The target was a FAS1-like dehydratase domain-containing protein from Halobacteria.

Target sequence: MPERSLAELEAMVGTSRTVVDGFRVEAGKVAEFARAIGCESPVYYDEDAANAAGLEGIPAPTTFLRTSVFPRYRREGADRDPVFDLGFDAAREVHGEHAFEFERSIYVGETLTGTATLVDVYEREGTDGTMTLAVQELEYATESGEPVATEEMTVIELPERDTTEGDS

Starting minibinder: MIIRRRYLYEYTDEDGDVVRVRVEIERNEDTGTLKLRFTPDTETPESLWTPDNFELLLLFLLSPDPSADPDNVKLLGVEEEIEN

Modelled complex:
């Protein structure tokens, strides 16, 4: 028997919740992240260098935004998941498409809120049977409500395997 | 002017499993808008689209510095399209 019906999942479509609350873009974190991913430009490390390059301040690398959902940046006591309680089996959960759109650079000193919306749920036939797909959108905005970026991600529950101990 | 680049990357994990991801990056030079899209390649088995494999590629491939070249990530192909 399926863990959740498609109808139950479809009833969640269109619901929203705050999943990033008060994420501060900090200079030290930006510098450590930039170093870890090999960004060599001085604009990520030095405000005077960023200003000399015509930037409003030290910009966060685009990939830095993902740290907003890392467990250590979440609210105290909320180190469990996730955007929505889909009832997916974690052992069979995988990621599909992932997309970002940035309206502008995000700078050190900004504080962001992220609101997630479950956009769609549907089934698709995969290699080993029916997959259930959930499309989630995460909109980031400043404290004043200015939208700065959106993130769209598809999470997938793979079909349950009957005899999967490596046998064909 | 809109510049689109499409990349095919290959990541080999510590177990030797191969994951391929298509990356499309679109820059609108008039507005400054940046769009990125990551799609697991259809030849990669769905079971390998794990969060660990995908998150590593996502973090490194979303870097605004394309000169980054992690040891276990290979660029297999690139296409460019310019729309005026």
């Amino acid at each position: 028997m399926p863990e959740r019906s498609l109808a139950e999942l479809e009833a969640m479509v269109g619901t929203s919740r705050t999943v990033v609350d008060g994420f501060r873009v900090e200079a030290g974190k930006v510098a450590e992240f930039a170093r870890a991913i090999g960004c060599e430009s001085p604009v990520y490390y030095d405000e005077d260098a960023a200003n000399a390059a015509g930037l409003e301040g030290i910009p966060a690398p685009t990939t830095f935004l993902r740290t907003s959902v890392f467990p250590r940046y979440r609210r105290e006591g909320a180190d469990r998941d996730p955007v929505f309680d889909l009832g997916f089996d974690a052992a069979r959960e995988v990621h599909g498409e992932h997309a970002f759109e940035f309206e502008r650079s995000i700078y050190v000193g900004e504080t962001l809120t992220g609101t997630a919306t479950l956009v769609d749920v549907y089934e698709r036939e995969g290699t080993d049977g029916t997959m259930t797909l959930a499309v989630q959108e995460l909109e980031y905005a400043t404290e004043s409500g200015e939208p700065v970026a959106t993130e769209e991600m598809t999470v997938i529950e793979l079909p349950e395997r009957d005899t999967t101990e490596g046998d064909s | 002017m809109i510049i689109r680049r499409r990349y095919l990357y290959e990541y080999t994990d510590e177990d030797g499993d191969v994951v391929r991801v298509r990356v499309e990056i679109e820059r609108n030079e008039d507005t400054g808008t940046l769009k990125l899209r990551f799609t697991p390649d259809t030849e990669t088995p769905e079971s390998l689209w794990t969060p660990d494999n995908f998150e590593l590629l996502l973090l490194f491939l979303l870097s605004p510095d394309p000169s980054a070249d992690p040891d276990n990530v290979k660029l297999l192909g690139v296409e460019e399209e310019i729309e005026n």

All structures and effects described here were computed by a predictive model, and none was measured.

The first step introduced P40I into the binder's third strand, where proline rested against the target's Gly96. Predicted binding was reduced. Isoleucine only grazed the target's His95 and Gly96, and the binder's Thr39 lost its hydrogen bond to Glu97 of the target. Proline's ring may have held this stretch of backbone in register. The starting design remained the template.

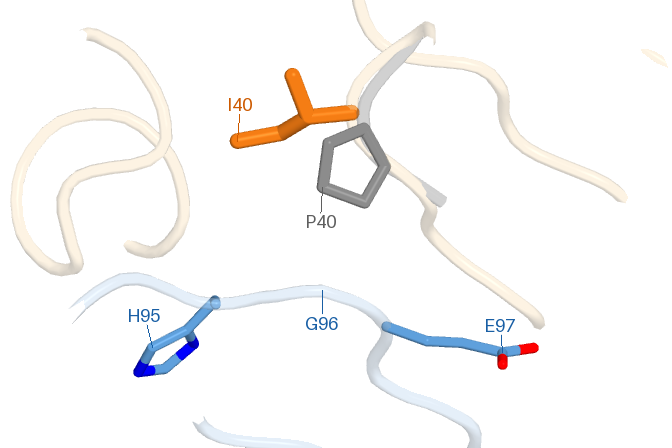
P40I beside target His95, Gly96 and Glu97, with the old side chain in gray, the new one in orange and target residues in blue. Each close-up shows one of several predicted models, with close polar atoms joined by dashes; the text follows the consensus of the predictions, so the two can differ.

The mutation F60M replaced a phenylalanine in the binder's first helix that lay against target Ile37. Predicted binding was essentially unchanged. Methionine made no lasting contact, suggesting that the aromatic ring had contributed little. The template stayed as it was.

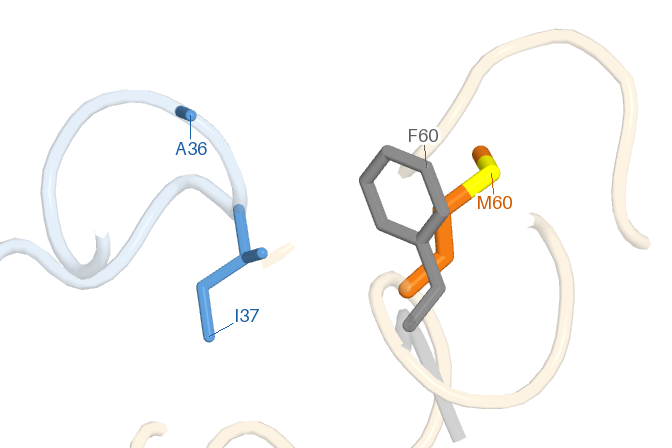
F60M near target Ala36 and Ile37.

Next, P40Q put glutamine in place of the proline touching target Gly96. The result was a large predicted loss, and the mutation was dropped. Glutamine found no steady partner, the Thr39 hydrogen bond disappeared again, and the binder's Glu46 and Trp49 lost contact with target Met131 and Val94, respectively. The disturbance apparently spread into the following loop.

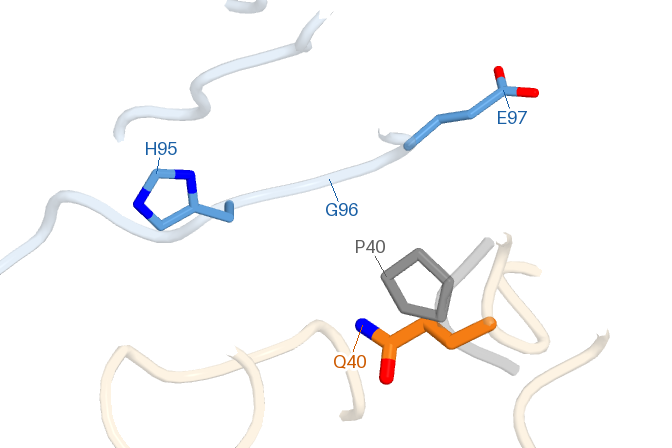
P40Q with target His95, Gly96 and Glu97.

L58K altered a helix leucine that leaned on the target's His98. Predicted affinity increased sharply, and this design became the template. Lysine kept that contact and added a hydrogen bond to the histidine, while the binder's Leu36 and Pro64 gained contact with target Thr62. Lysine probably suited the site because its hydrocarbon stem could pack as leucine had while its amino group reached a polar partner.

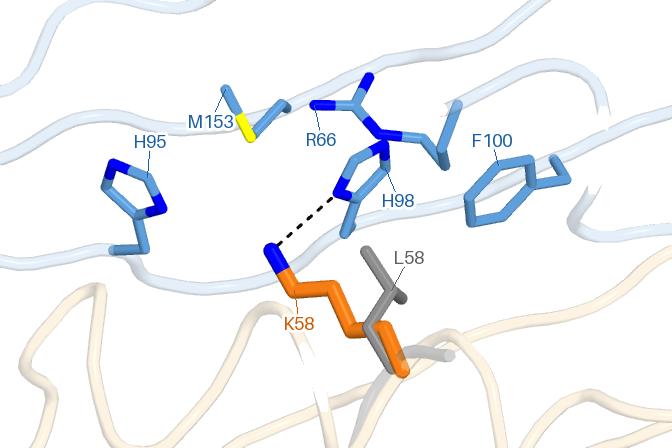
L58K among target Arg66, His95, His98, Phe100 and Met153.

W49N exchanged a loop tryptophan that covered target Val94, His95, Gly96 and Ile156 and formed a backbone hydrogen bond with His95. Computed binding went down steeply. Asparagine kept only the backbone bond, and the binder shifted on the target. A small polar side chain presumably could not cover this largely nonpolar patch, and tryptophan was retained.

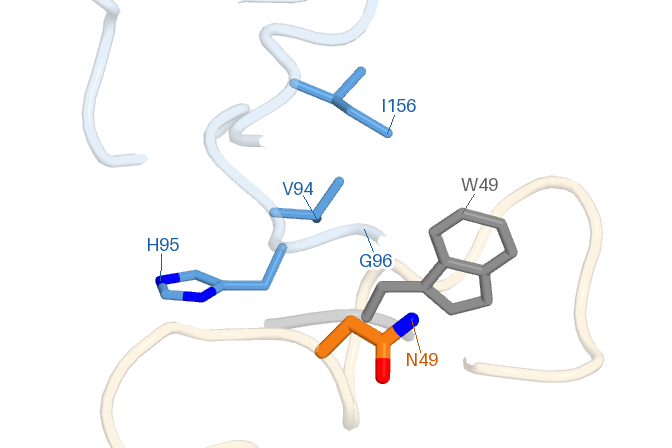
W49N against target Val94, His95, Gly96 and Ile156.

The following step made P66V, at a binder loop proline with no steady target contact. Predicted binding was improved. Valine settled against target Ile37, a plausible source of the gain since both side chains are hydrophobic. Farther away, the binder's Phe38 met target His95, and its Pro51 moved from His95 to Glu93 and Val94. The template now carried L58K and P66V.

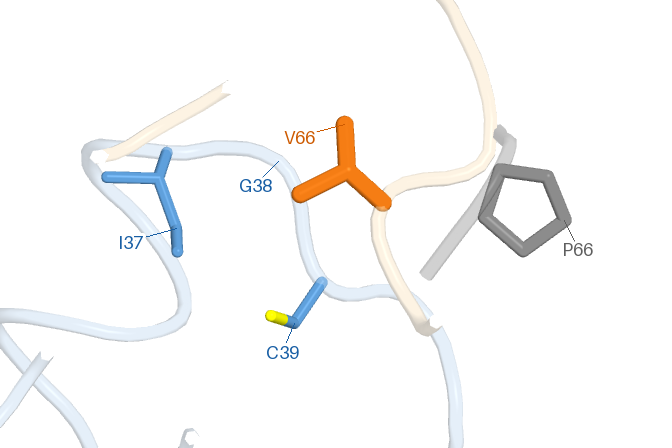
P66V beside target Ile37, Gly38 and Cys39.

S47V changed a loop serine that just brushed target Leu158. It was predicted to destabilize the complex strongly and was discarded. Valine only skimmed target Val94, while the binder's Trp49 lost contact with both Val94 and Ile156. The branched side chain may have reshaped the loop that positioned the tryptophan.

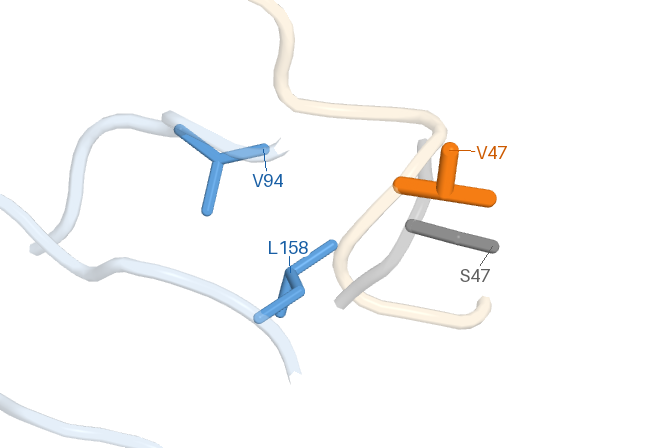
S47V near target Val94 and Leu158.

With W49L, leucine replaced the tryptophan lying over target Val94, His95 and Ile156. Predicted affinity decreased, though less than it had with asparagine. Leucine preserved the backbone hydrogen bond and the Val94 contact but no longer lay against His95 or Ile156. Hydrophobic character seemed to compensate only partly for the missing ring, so the template kept Trp49.

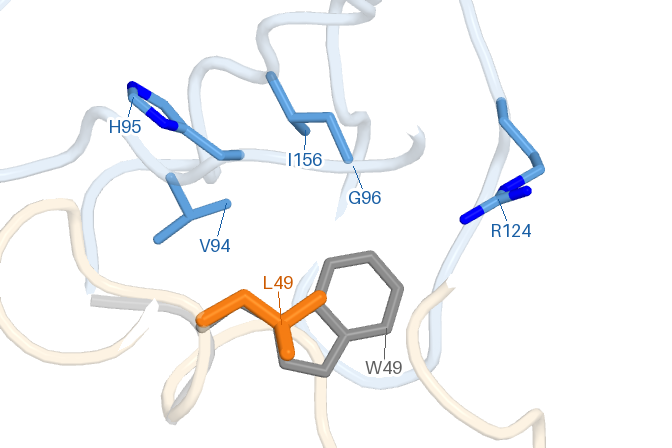
W49L with target Val94, His95, Gly96, Arg124 and Ile156.

In the binder's third strand, T33K replaced a threonine touching target Glu101. Computed binding stayed about level, and the mutation was not adopted. Lysine formed a salt bridge with target Glu103 in place of the old contact. Exposed ion pairs often bring little net benefit, because water already solvates both charges well.

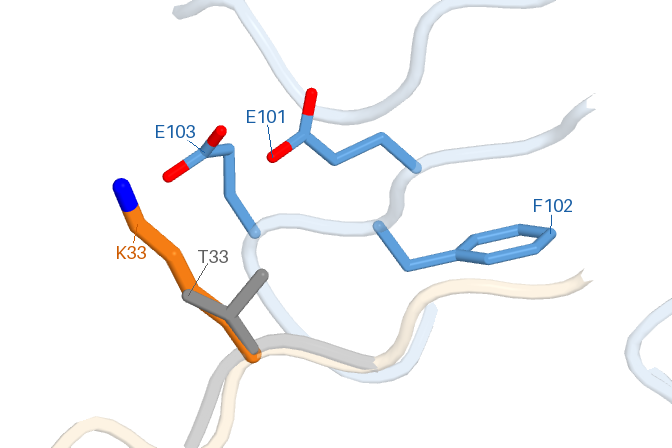
T33K alongside target Glu101, Phe102 and Glu103.

L36V shortened a residue in the same strand that contacted target Thr62 and Phe100 and paired with the backbone of Phe100. A large predicted loss followed. Valine maintained both interactions with Phe100 but fell short of Thr62, and the binder's Arg37 and Phe38 also lost some packing. Leucine's extra reach probably helped seat the strand, and it was kept.

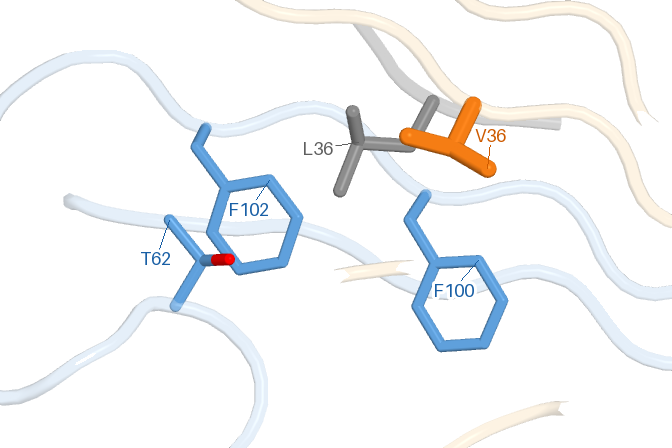
L36V facing target Thr62, Phe100 and Phe102.

P40R placed arginine at the proline next to target Gly96. Predicted binding was greatly reduced, leaving the template unaltered. Arginine made no persistent contact, the binder changed its placement, and its Thr39 once more lost the hydrogen bond to target Glu97. That loss was common to all three substitutions, pointing to a role for proline in shaping the end of the strand.

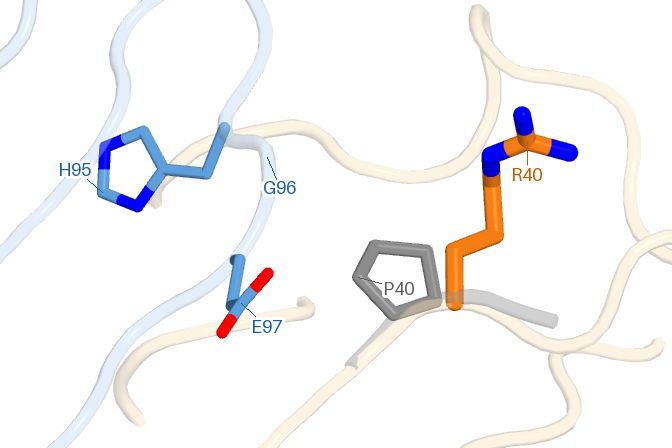
P40R near target His95, Gly96 and Glu97.

The mutation E55F removed a helix glutamate that formed a salt bridge with target Arg66. Computed binding went down, and glutamate stayed in the template. Phenylalanine reached target Phe70, but this aromatic contact apparently did not repay the lost ion pair. The glutamate may also have eased repulsion between target Arg66 and the binder's nearby Lys58.

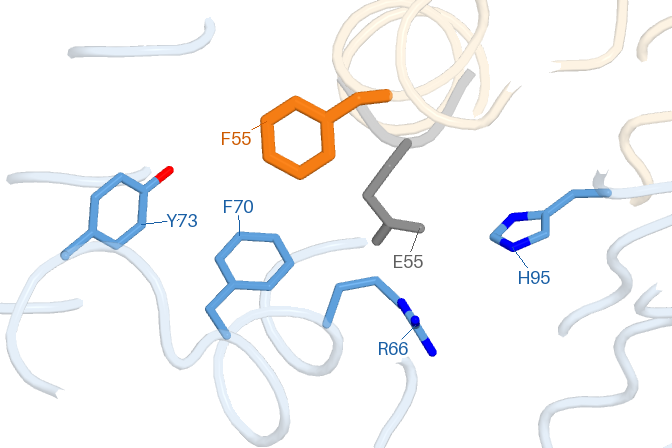
E55F among target Arg66, Phe70, Tyr73 and His95.

S63N enlarged a loop serine that lightly touched target Ile37, Cys39, Thr62 and Thr63. There was no clear predicted gain or loss. Asparagine rested against Ile37, while the binder's Phe38 and Pro51 gave up the contacts gained with P66V. These changes may have offset each other, and the mutation was not carried forward.

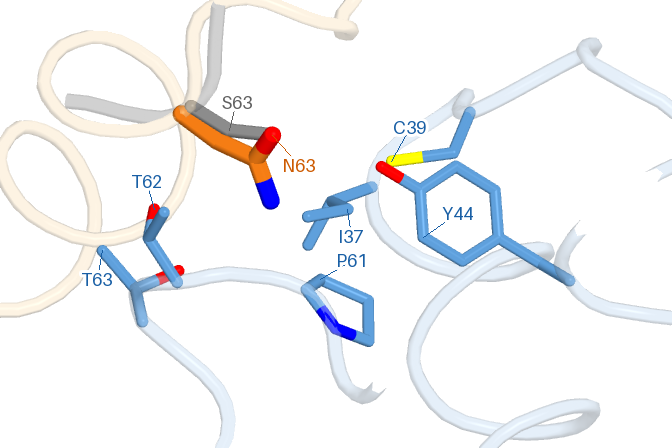
S63N surrounded by target Ile37, Cys39, Tyr44, Pro61, Thr62 and Thr63.

A68R changed a loop alanine that had no regular contact with the target. Predicted affinity hardly moved. Arginine also stayed clear of the target, probably facing solvent, and the template was left alone.

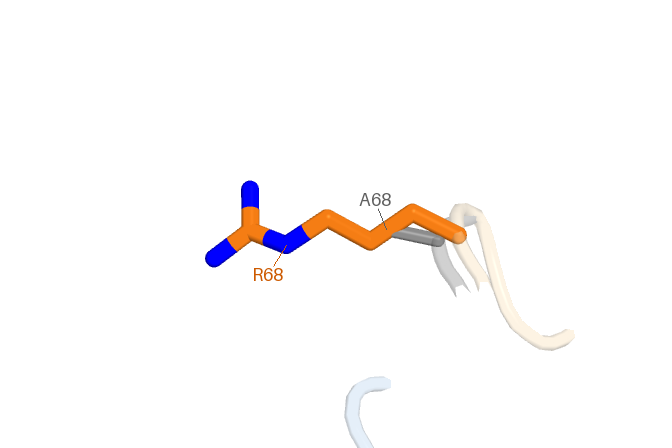
A68R, with no target residue close enough to be drawn.

W49A cut back the tryptophan spanning target Val94, His95 and Ile156 to a methyl group. This was predicted to destabilize the complex severely and was rejected. Alanine made only glancing contact with target Val94 and Leu158, and even the backbone hydrogen bond to His95 was lost. Together with the asparagine and leucine variants, this suggested that the site needed both bulk and nonpolar surface.

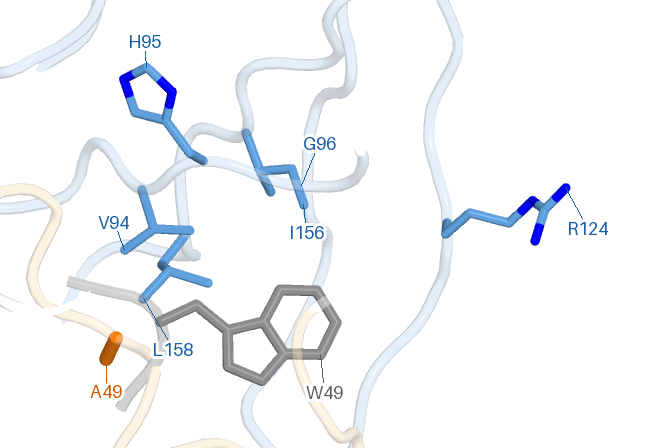
W49A with target Val94, His95, Gly96, Arg124, Ile156 and Leu158.

The best design overall combined L58K and P66V. Its predicted binding was greatly improved over the start, and its interface was modelled with confidence.

Final sequence: MIIRRRYLYEYTDEDGDVVRVRVEIERNEDTGTLKLRFTPDTETPESLWTPDNFELLKLFLLSPDVSADPDNVKLLGVEEEIEN

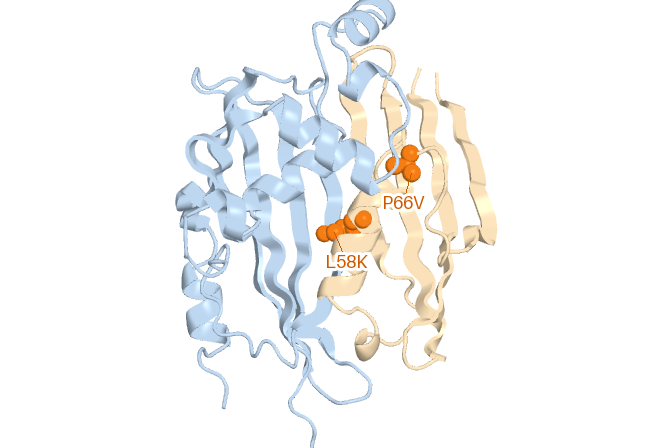
The whole final complex, with the target in pale blue, the binder in pale orange and the side chains that differ from the start as orange spheres.

For this target, the predictions favored a binder strand paired with the target's own, through backbone hydrogen bonds from binder Leu34, Leu36 and Phe38 to target Phe102, Phe100 and His98. Position 36 called for leucine's reach toward target Thr62, and position 40 for proline beside target Gly96. In the following loop, the preference was for a large aromatic at 49, covering target Val94, His95 and Ile156, with serine rather than valine at 47.

On the binder's helix, the predictions favored glutamate at 55 opposite target Arg66 and lysine at 58, which in the final model hydrogen-bonded to target His95 and His98. A small hydrophobic side chain at binder position 66 suited target Ile37. The substitutions tried at binder positions 33, 60, 63 and 68 made little predicted difference. The changes to avoid were replacing Pro40, shrinking Leu36 or Trp49, and putting valine at 47 or phenylalanine at 55.